Notes on a minibinder for V-type ATP synthase subunit F

The site on this target is a largely greasy surface with polar demands around it. Leucines on the target's helices, among them Leu15, Leu17, Leu18, Leu90 and Leu94, lie near strand residues such as Ile3, Val47, Val72 and Ile74, with Phe20 in a nearby loop. A binder has to cover these nonpolar side chains closely, yet also satisfy exposed backbone at Pro70, Pro71 and Val75 and live beside the positive charges of Arg82 and Arg86. The target is subunit F of the V-type ATP synthase from a Thermoprotei archaeon, and the sequence used may be a single domain of it. Structures and binding results on this page are all computed; nothing here has been measured.

Target sequence: MNIIAVGKGHAVESLKLLGFDVCKVRELSEEEAMKVCEKALEAKAIVIEEEVYKAFKHKINPVTSGMKNPPVLIVVPSIEIRETSRLKELYSLLSQAVGVKLRWVK

The starting binder is an 83-residue, four-helix minibinder. Helix 3 supplies most of its modelled contacts, helix 4 covers the strand side, and the loop between them places Gln62 near Val75. Each variant below is compared with the incumbent, the best design so far.

Starting binder: SMSSKEKLEAQKEQIKKIKSKEEVNVEDVEILLDIIQQYIEKNPDAIKFIGIYILLDAALEQKDPKRVVYFVLELLENVLKEQ

Modelled complex:
């Protein structure tokens, strides 16, 4: 049973270290949405960045709602869109720990 | 004052208490976030706890918050067993 993490950038990187299958999305295309849906059919849980979810929810929601055992869906905020000082601090710590610079829209 | 081991055991009991509740509220989530942040500050393996923190911080905004909290608590308990 797989736990998948779907995102464009930094918010999903820490989840790799929890053993999640990270599905990095480079563009918000139909092809990428179909790949996510295929992975969702075998997933116990889906962690997905808000920007990607908004673009793909029209595909993901019908597929998962029809499943006998739908995955747990967790929509995580993008740092650029939804910020608290606590969440910013944690993303900064994550960036330092994995050697990846987080990019922030200022 | 409590020792580091006594503090850890108290935190594990608090996690179990919240997990056993029929309803999870904002105060429960805030208690869990505070516990995880303390682990992040003390633990060289903090990256896993940062991931758990991000998931739990998002939990109350989900379609099924209780299901998300239980899922995240299972992750947290598994990480704590490996300590």
């Amino acid at each position: 049973m797989n736990i998948i993490a779907v995102g464009k950038g930094h918010a999903v990187e820490s989840l790799k270290l929890l053993g999640f299958d990270v599905c990095k999305v480079r563009e918000l295309s139909e092809e990428e949405a179909m790949k996510v849906c295929e992975k969702a059919l075998e997933a116990k849980a889906i962690v997905i960045e808000e920007e990607v979810y908004k673009a793909f929810k029209h595909k993901i929601n019908p597929v998962t709602s029809g499943m006998k055992n739908p995955p747990v869906l967790i929509v995580v905020p993008s740092i650029e869109i939804r910020e608290t000082s606590r969440l910013k601090e944690l993303y900064s710590l994550l960036s330092q720990a994995v050697g990846v610079k987080l990019r922030w829209v200022k | 004052s409590m020792s580091s081991k006594e503090k850890l055991e108290a935190q594990k009991e608090q996690i179990k208490k919240i997990k056993s509740k029929e309803e999870v509220n904002v105060e429960d989530v805030e208690i869990l976030l505070d516990i995880i942040q303390q682990y992040i500050e003390k633990n060289p393996d903090a990256i896993k706890f940062i991931g758990i923190y991000i998931l739990l911080d998002a939990a109350l905004e989900q379609k099924d918050p209780k299901r998300v909290v239980y899922f995240v608590l299972e992750l947290l308990e598994n990480v704590l067993k490996e300590q």

The first variant carries one replacement in helix 3, Ile47 to Val. It scores about level with the starting design, which stays the incumbent. Ile47 packs against the target's Leu17 and Leu94; Val47 keeps only Leu17, and the pose shifts. The shorter side chain probably reaches less far, at little predicted cost.

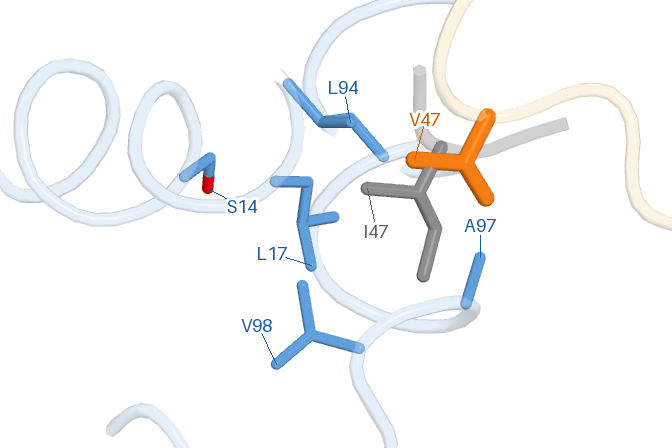
Ile47 to Val, with the old side chain in gray, the new one in orange and target residues including Leu17 and Leu94 in blue. Here and below, any dashes link polar atoms that lie close in one sampled model; the text counts only contacts that most of the models share.

The next variant combines Leu55 to Glu in helix 3, Gln62 to Glu in the loop and Arg67 to Ala in helix 4. It scores far below the incumbent, which is kept. Leu55 had covered the target's Phe20, Val47 and Ile74, while Gln62 and Arg67 hydrogen-bonded to the backbone of Val75 and of Pro70 and Pro71. The model finds no reliable placement for the new side chains. A charge at 55, facing nonpolar residues, is a likely contributor, but the three effects cannot be separated.

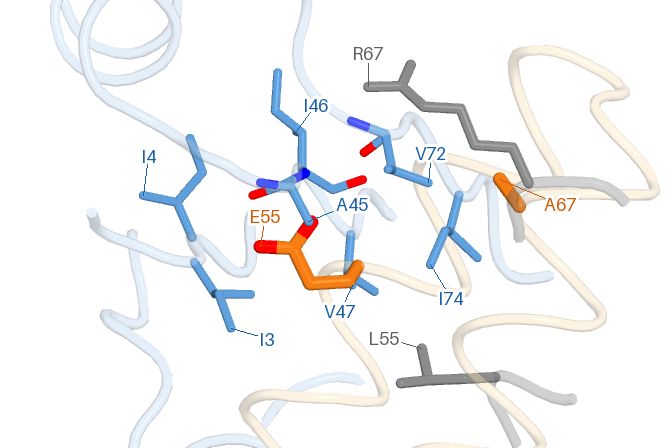
Leu55 to Glu and Arg67 to Ala, laid onto the earlier design's pose, near target residues Val47, Val72 and Ile74.

Another triple variant has Ile50 to Arg and Ile52 to Ala in helix 3, plus Gln62 to Leu in the loop. Predicted affinity falls by a large margin, and the incumbent stands. Ile50 had packed on the target's Leu90 and Leu94, Ile52 on Leu18, and Gln62 on Ile74 and Val75, with its hydrogen bond to the Val75 backbone. No trustworthy pose replaces these contacts. Arg50 probably suits the leucines poorly, though no single replacement can be blamed.

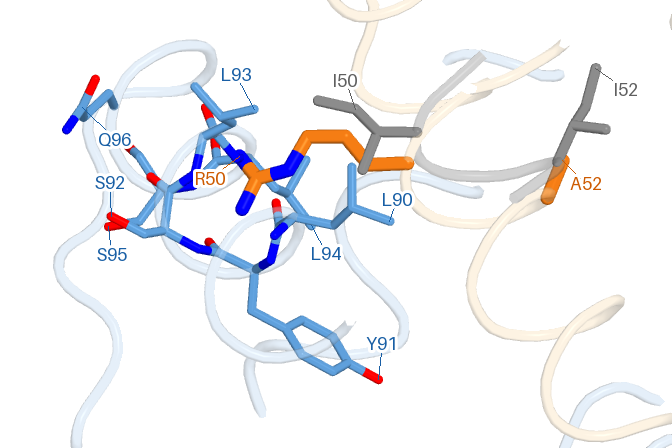
Ile50 to Arg and Ile52 to Ala, laid onto the earlier design's pose, near target residues Leu90 and Leu94.

Gly51 to Leu, in helix 3, is tested alone. This variant is predicted to boost binding greatly and becomes the incumbent. Gly51 makes only marginal contact with the target's Leu15 and Leu18, whereas Leu51 packs against Ser14, Leu15, Leu18 and Leu94. The likely reason is that a nonpolar side chain now covers a nonpolar surface that glycine leaves open. Elsewhere, the binder's Phe71 gains Phe20 and its Leu55 loses Ile74.

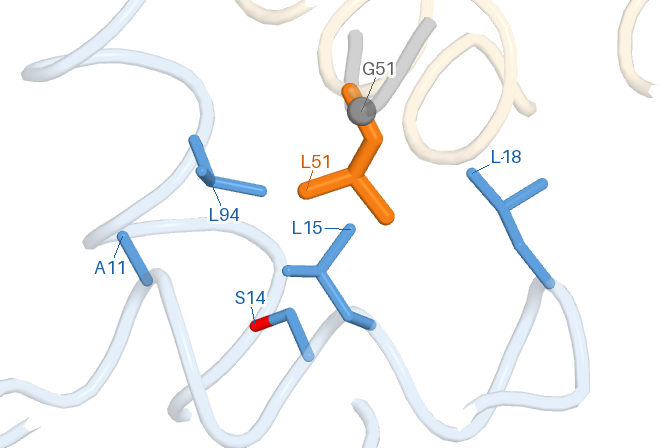
Gly51 to Leu, near target residues Ser14, Leu15, Leu18 and Leu94.

In helix 4, Pro65 to Met is the sole replacement in the next variant. It is predicted to be strongly damaging, so the Leu51 design remains the incumbent. Neither Pro65 nor Met65 makes a steady contact with the target, and the contacts offer no explanation.

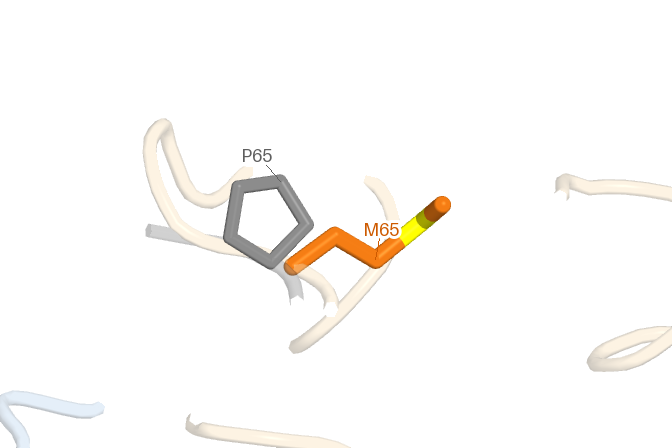
Pro65 to Met, with no target residue close enough to be drawn.

The loop before helix 4 is changed next, by Lys63 to Pro. This variant also scores far below the incumbent and is set aside. Residue 63 has no steady target contact before or after. The binder's Glu61 even gains a salt bridge with the target's Arg82, so the interface does not account for the predicted loss.

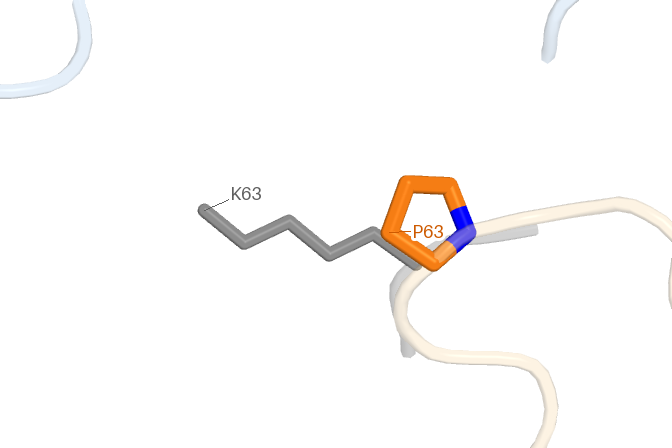
Lys63 to Pro, with no target residue close enough to be drawn.

A triple variant joins Lys7 to Leu in helix 1, Ile31 to Glu in helix 2 and Pro65 to Met in helix 4. It is predicted to improve binding and takes over as the incumbent. None of the three positions touches the target steadily, before or after; the only recorded gain is the binder's Phe71 packing on the target's Val72. Met65 alone was predicted to be damaging, so its effect seems to depend on its partners, but the contacts do not show how.

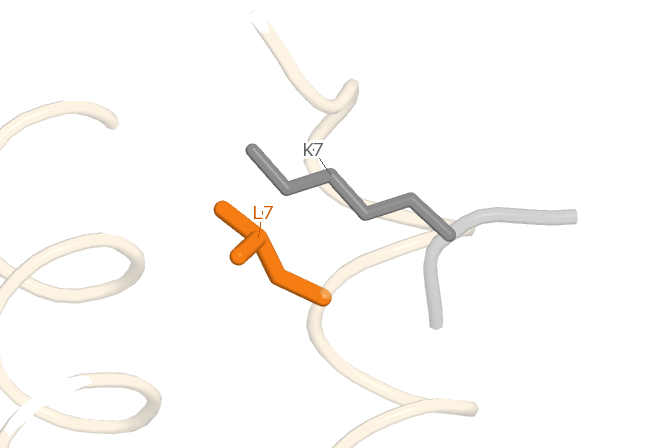
Lys7 to Leu, with the old binder laid onto the new pose and no target residue close enough to be drawn.

Two replacements follow together: Lys48 to Phe in helix 3 and the binder's own Val72 to Met in helix 4. Predicted affinity drops sharply, and the incumbent is unchanged. Lys48 packs along the target's Leu17 and Leu18, and the binder's Val72 only grazes Ile74. The model gives no dependable pose for Phe48 or Met72. Both new side chains are nonpolar, so polarity alone does not explain the result, and neither can be singled out.

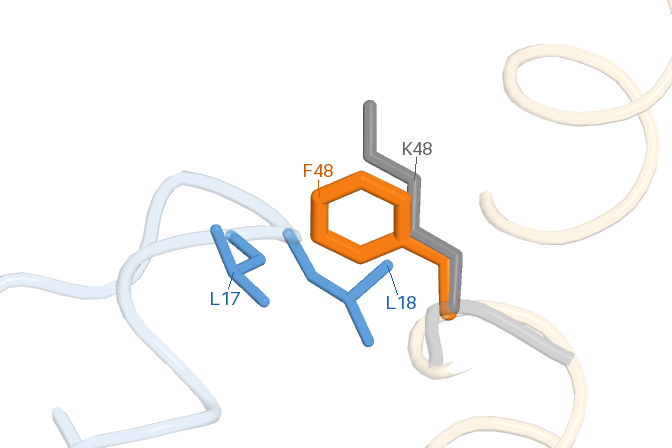
Lys48 to Phe, laid onto the earlier design's pose, near target residues Leu17 and Leu18.

Glu30 to Lys in helix 2 is paired with Val68 to Ala in helix 4. The pair is predicted to be advantageous, and this variant becomes the incumbent. Glu30 bridges to Arg86 in the starting design but has no steady contact in the design being changed, and Lys30 has none either. Val68 packs on the target's Val72 and Ile74; Ala68 keeps Ile74 alone. Perhaps the smaller residue fits more easily here, but the gain belongs to the pair.

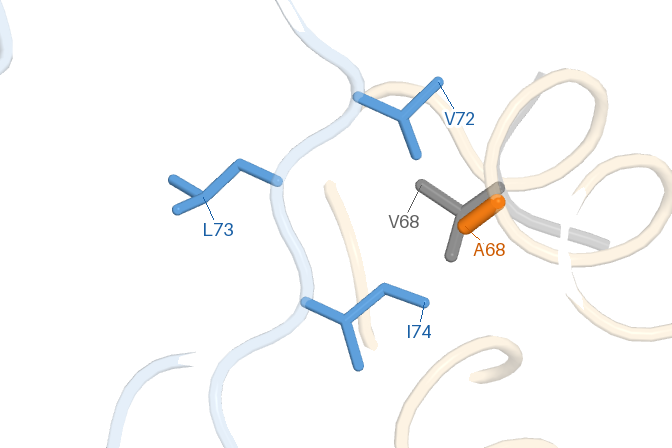
Val68 to Ala, near target residues Val72, Leu73 and Ile74.

The next variant holds Leu51 to Ile in helix 3 and Phe71 to Val in helix 4. It scores below the incumbent, which is retained. Ile51 keeps Leu51's contacts with Ser14, Leu15 and Leu18 and adds Leu94. Phe71 spans the target's Ile3, Phe20, Ala45, Val72 and Ile74, but Val71 reaches only Ala45 and Val72. The lost coverage at 71 is a plausible cause, though the replacements are not tested apart.

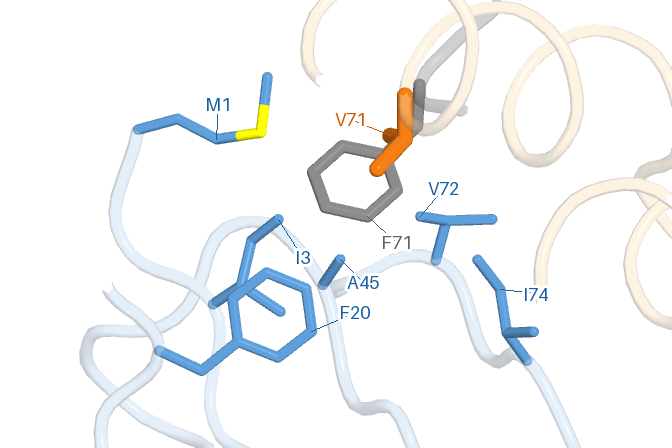
Phe71 to Val, near target residues Ile3, Phe20, Ala45, Val72 and Ile74.

Glu41 to Leu in helix 2 comes with Ala58 to Glu in helix 3. The pair is predicted to impair binding, and the incumbent holds. Residue 41 has no steady target contact in either form. Ala58 packs on the target's Val76; Glu58 touches Val76 and Pro77, and the pose shifts. A charged side chain against these nonpolar residues is probably unfavorable, but Leu41 may also contribute.

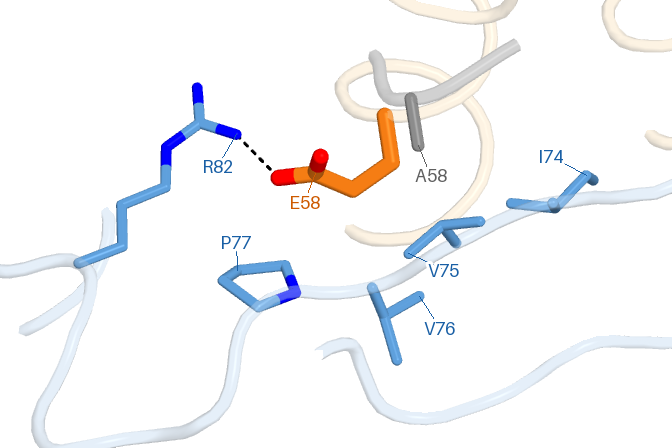
Ala58 to Glu, near target residues Val76 and Pro77.

Three replacements make up the next variant: Lys30 to Gly and Glu41 to Gln in helix 2, and Leu55 to Pro in helix 3. It is predicted to diminish binding severely, leaving the incumbent in place. Lys30 and Glu41 lack steady contacts, while Leu55 packs on the target's Leu15, Phe20 and Val47. The new side chains have no confident placement. Proline tends to disrupt a helix, which makes Pro55 a natural suspect, not a proven one.

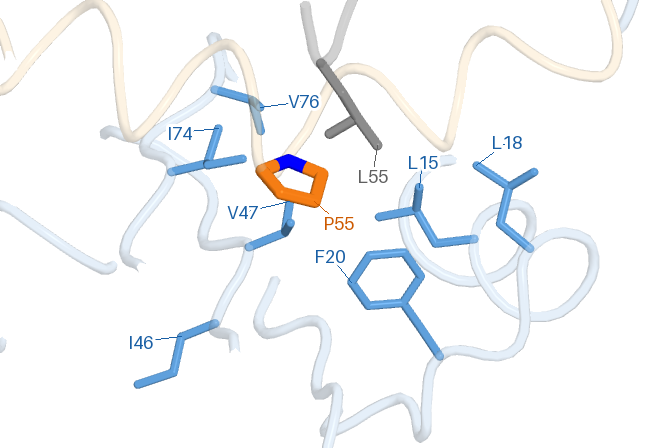
Leu55 to Pro, laid onto the earlier design's pose, near target residues Leu15, Phe20 and Val47.

Leu51 to Ser and Leu55 to Phe, both in helix 3, are combined next. The variant scores far below the incumbent, which carries on. Ser51 makes only faint contact with Leu15, Leu18 and Leu94, having lost the firm packing of Leu51. Phe55 keeps Leu55's contacts with Leu15, Phe20 and Val47 and adds Leu18 and Val76. Meanwhile, the binder's Ile52 loses Leu18, Ala68 loses Ile74 and Phe71 loses Phe20. Small, polar Ser51 probably covers the leucines poorly, but this pair cannot show how much each replacement matters.

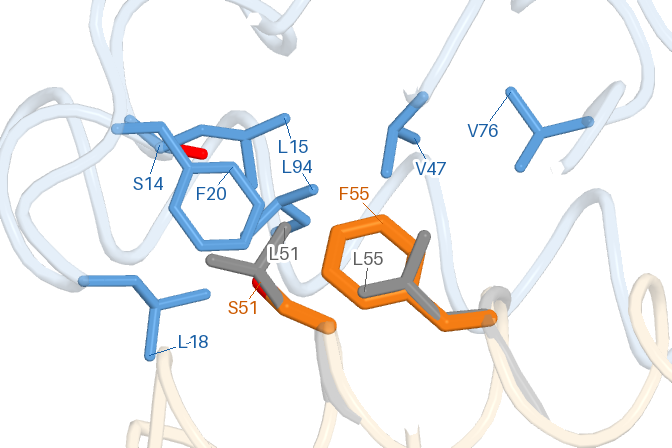
Leu51 to Ser and Leu55 to Phe, with the old binder laid onto the new pose, near target residues Leu15, Leu18 and Phe20.

Tyr53 to Trp in helix 3 is joined with Phe71 to Ala in helix 4. Predicted affinity falls, and the incumbent is kept. Tyr53 packs on the target's Leu94, while Trp53 moves to Arg86 and Leu90. Phe71's five-residue footprint shrinks to a faint touch on Val72. Loss of the large aromatic side chain at 71 may explain the drop, although Trp53 is not excluded.

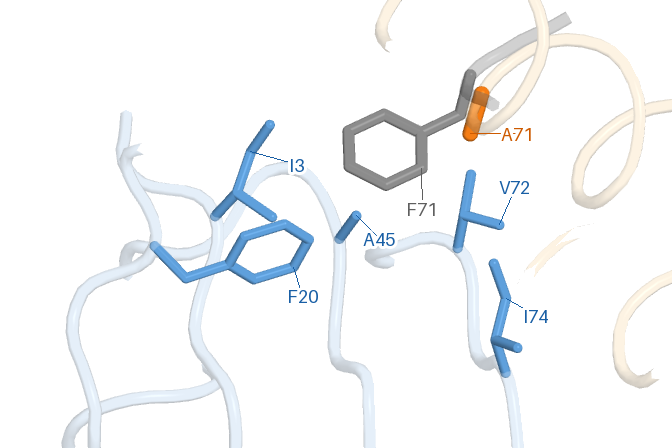
Phe71 to Ala, near target residues Ile3, Phe20, Ala45, Val72 and Ile74.

Ala68 to His, in helix 4, is a single replacement. It is predicted to impair binding, and the incumbent stays. Ala68 packs on the target's Ile74; His68 packs on Val72 instead and hydrogen-bonds to the Leu73 backbone. That gain accompanies losses: the binder's Gln62 gives up Ile74 and its hydrogen bond to the Val75 backbone, and Leu55 gives up Leu15. The bulkier side chain probably disturbs its neighbors.

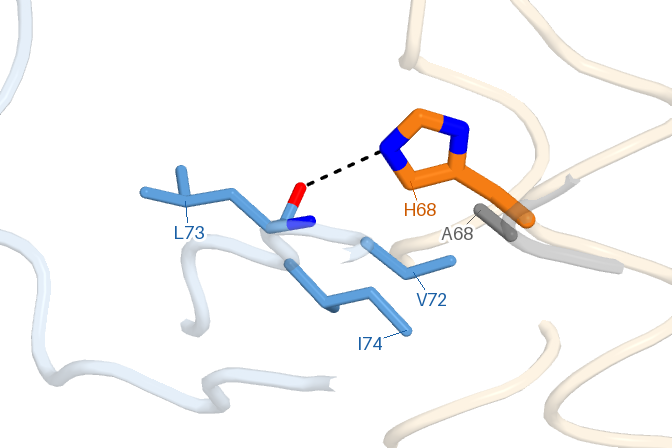
Ala68 to His, near target residues Val72, Leu73 and Ile74.

Leu55 to Phe is now examined by itself. This variant scores far below the incumbent, which is not displaced. Phe55 again touches Leu15, Leu18, Phe20, Val47 and Val76, more than Leu55 does. The binder's Ile40 gains Leu90 and Ile47 gains Lys101, but Ile52 loses Leu18 and Phe71 loses Phe20. The larger ring probably fits at its neighbors' expense. Alone, it is enough for a large predicted loss, with Leu51 intact.

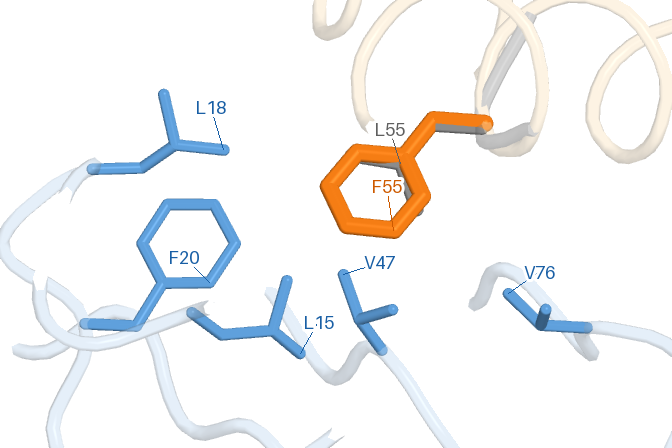
Leu55 to Phe, with the old binder laid onto the new pose, near target residues Leu15, Leu18, Phe20, Val47 and Val76.

The best design overall is therefore the variant that introduced Lys30 and Ala68. It also carries Leu51, Leu7, Glu31 and Met65, and is predicted to bind far better than the starting binder.

Final binder: SMSSKELLEAQKEQIKKIKSKEEVNVEDVKELLDIIQQYIEKNPDAIKFILIYILLDAALEQKDMKRAVYFVLELLENVLKEQ

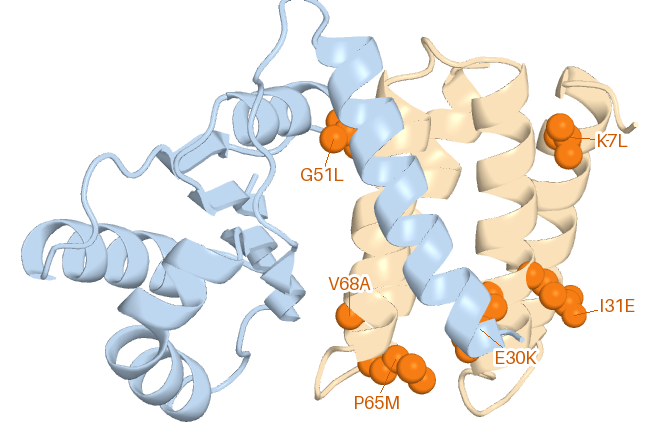
The whole final complex, with the target in pale blue, the binder in pale orange and the side chains that differ from the start as orange spheres.

What this target wants, as far as the predictions go, is a closely fitted nonpolar face on helices 3 and 4. The clearest lesson is at 51, where leucine fills a space that glycine leaves empty among Ser14, Leu15 and Leu18. Position 55 favors leucine: phenylalanine alone is predicted to be very costly, and glutamate and proline appear only in variants that fall badly. Position 71 appears to want a large aromatic side chain bridging Phe20 and the strands, since valine and alanine both lose coverage, though each came with another replacement. Position 68 seems to favor a small residue; histidine is predicted to do worse despite its new hydrogen bond. Ile50 and Ile52 supply further nonpolar packing, while valine at 47 looks tolerable, at least in the starting design.

At the edge, the predictions favor keeping Gln62 and Arg67, whose side chains hydrogen-bond to the target's backbone, although their replacements were tested only in combinations. Charge facing the nonpolar patch, proline within helix 3 and extra bulk in spaces already filled are best avoided. More contacts do not guarantee a better prediction, as Phe55 shows, and residues away from the interface, such as 63 and 65, can matter for reasons the contacts do not reveal.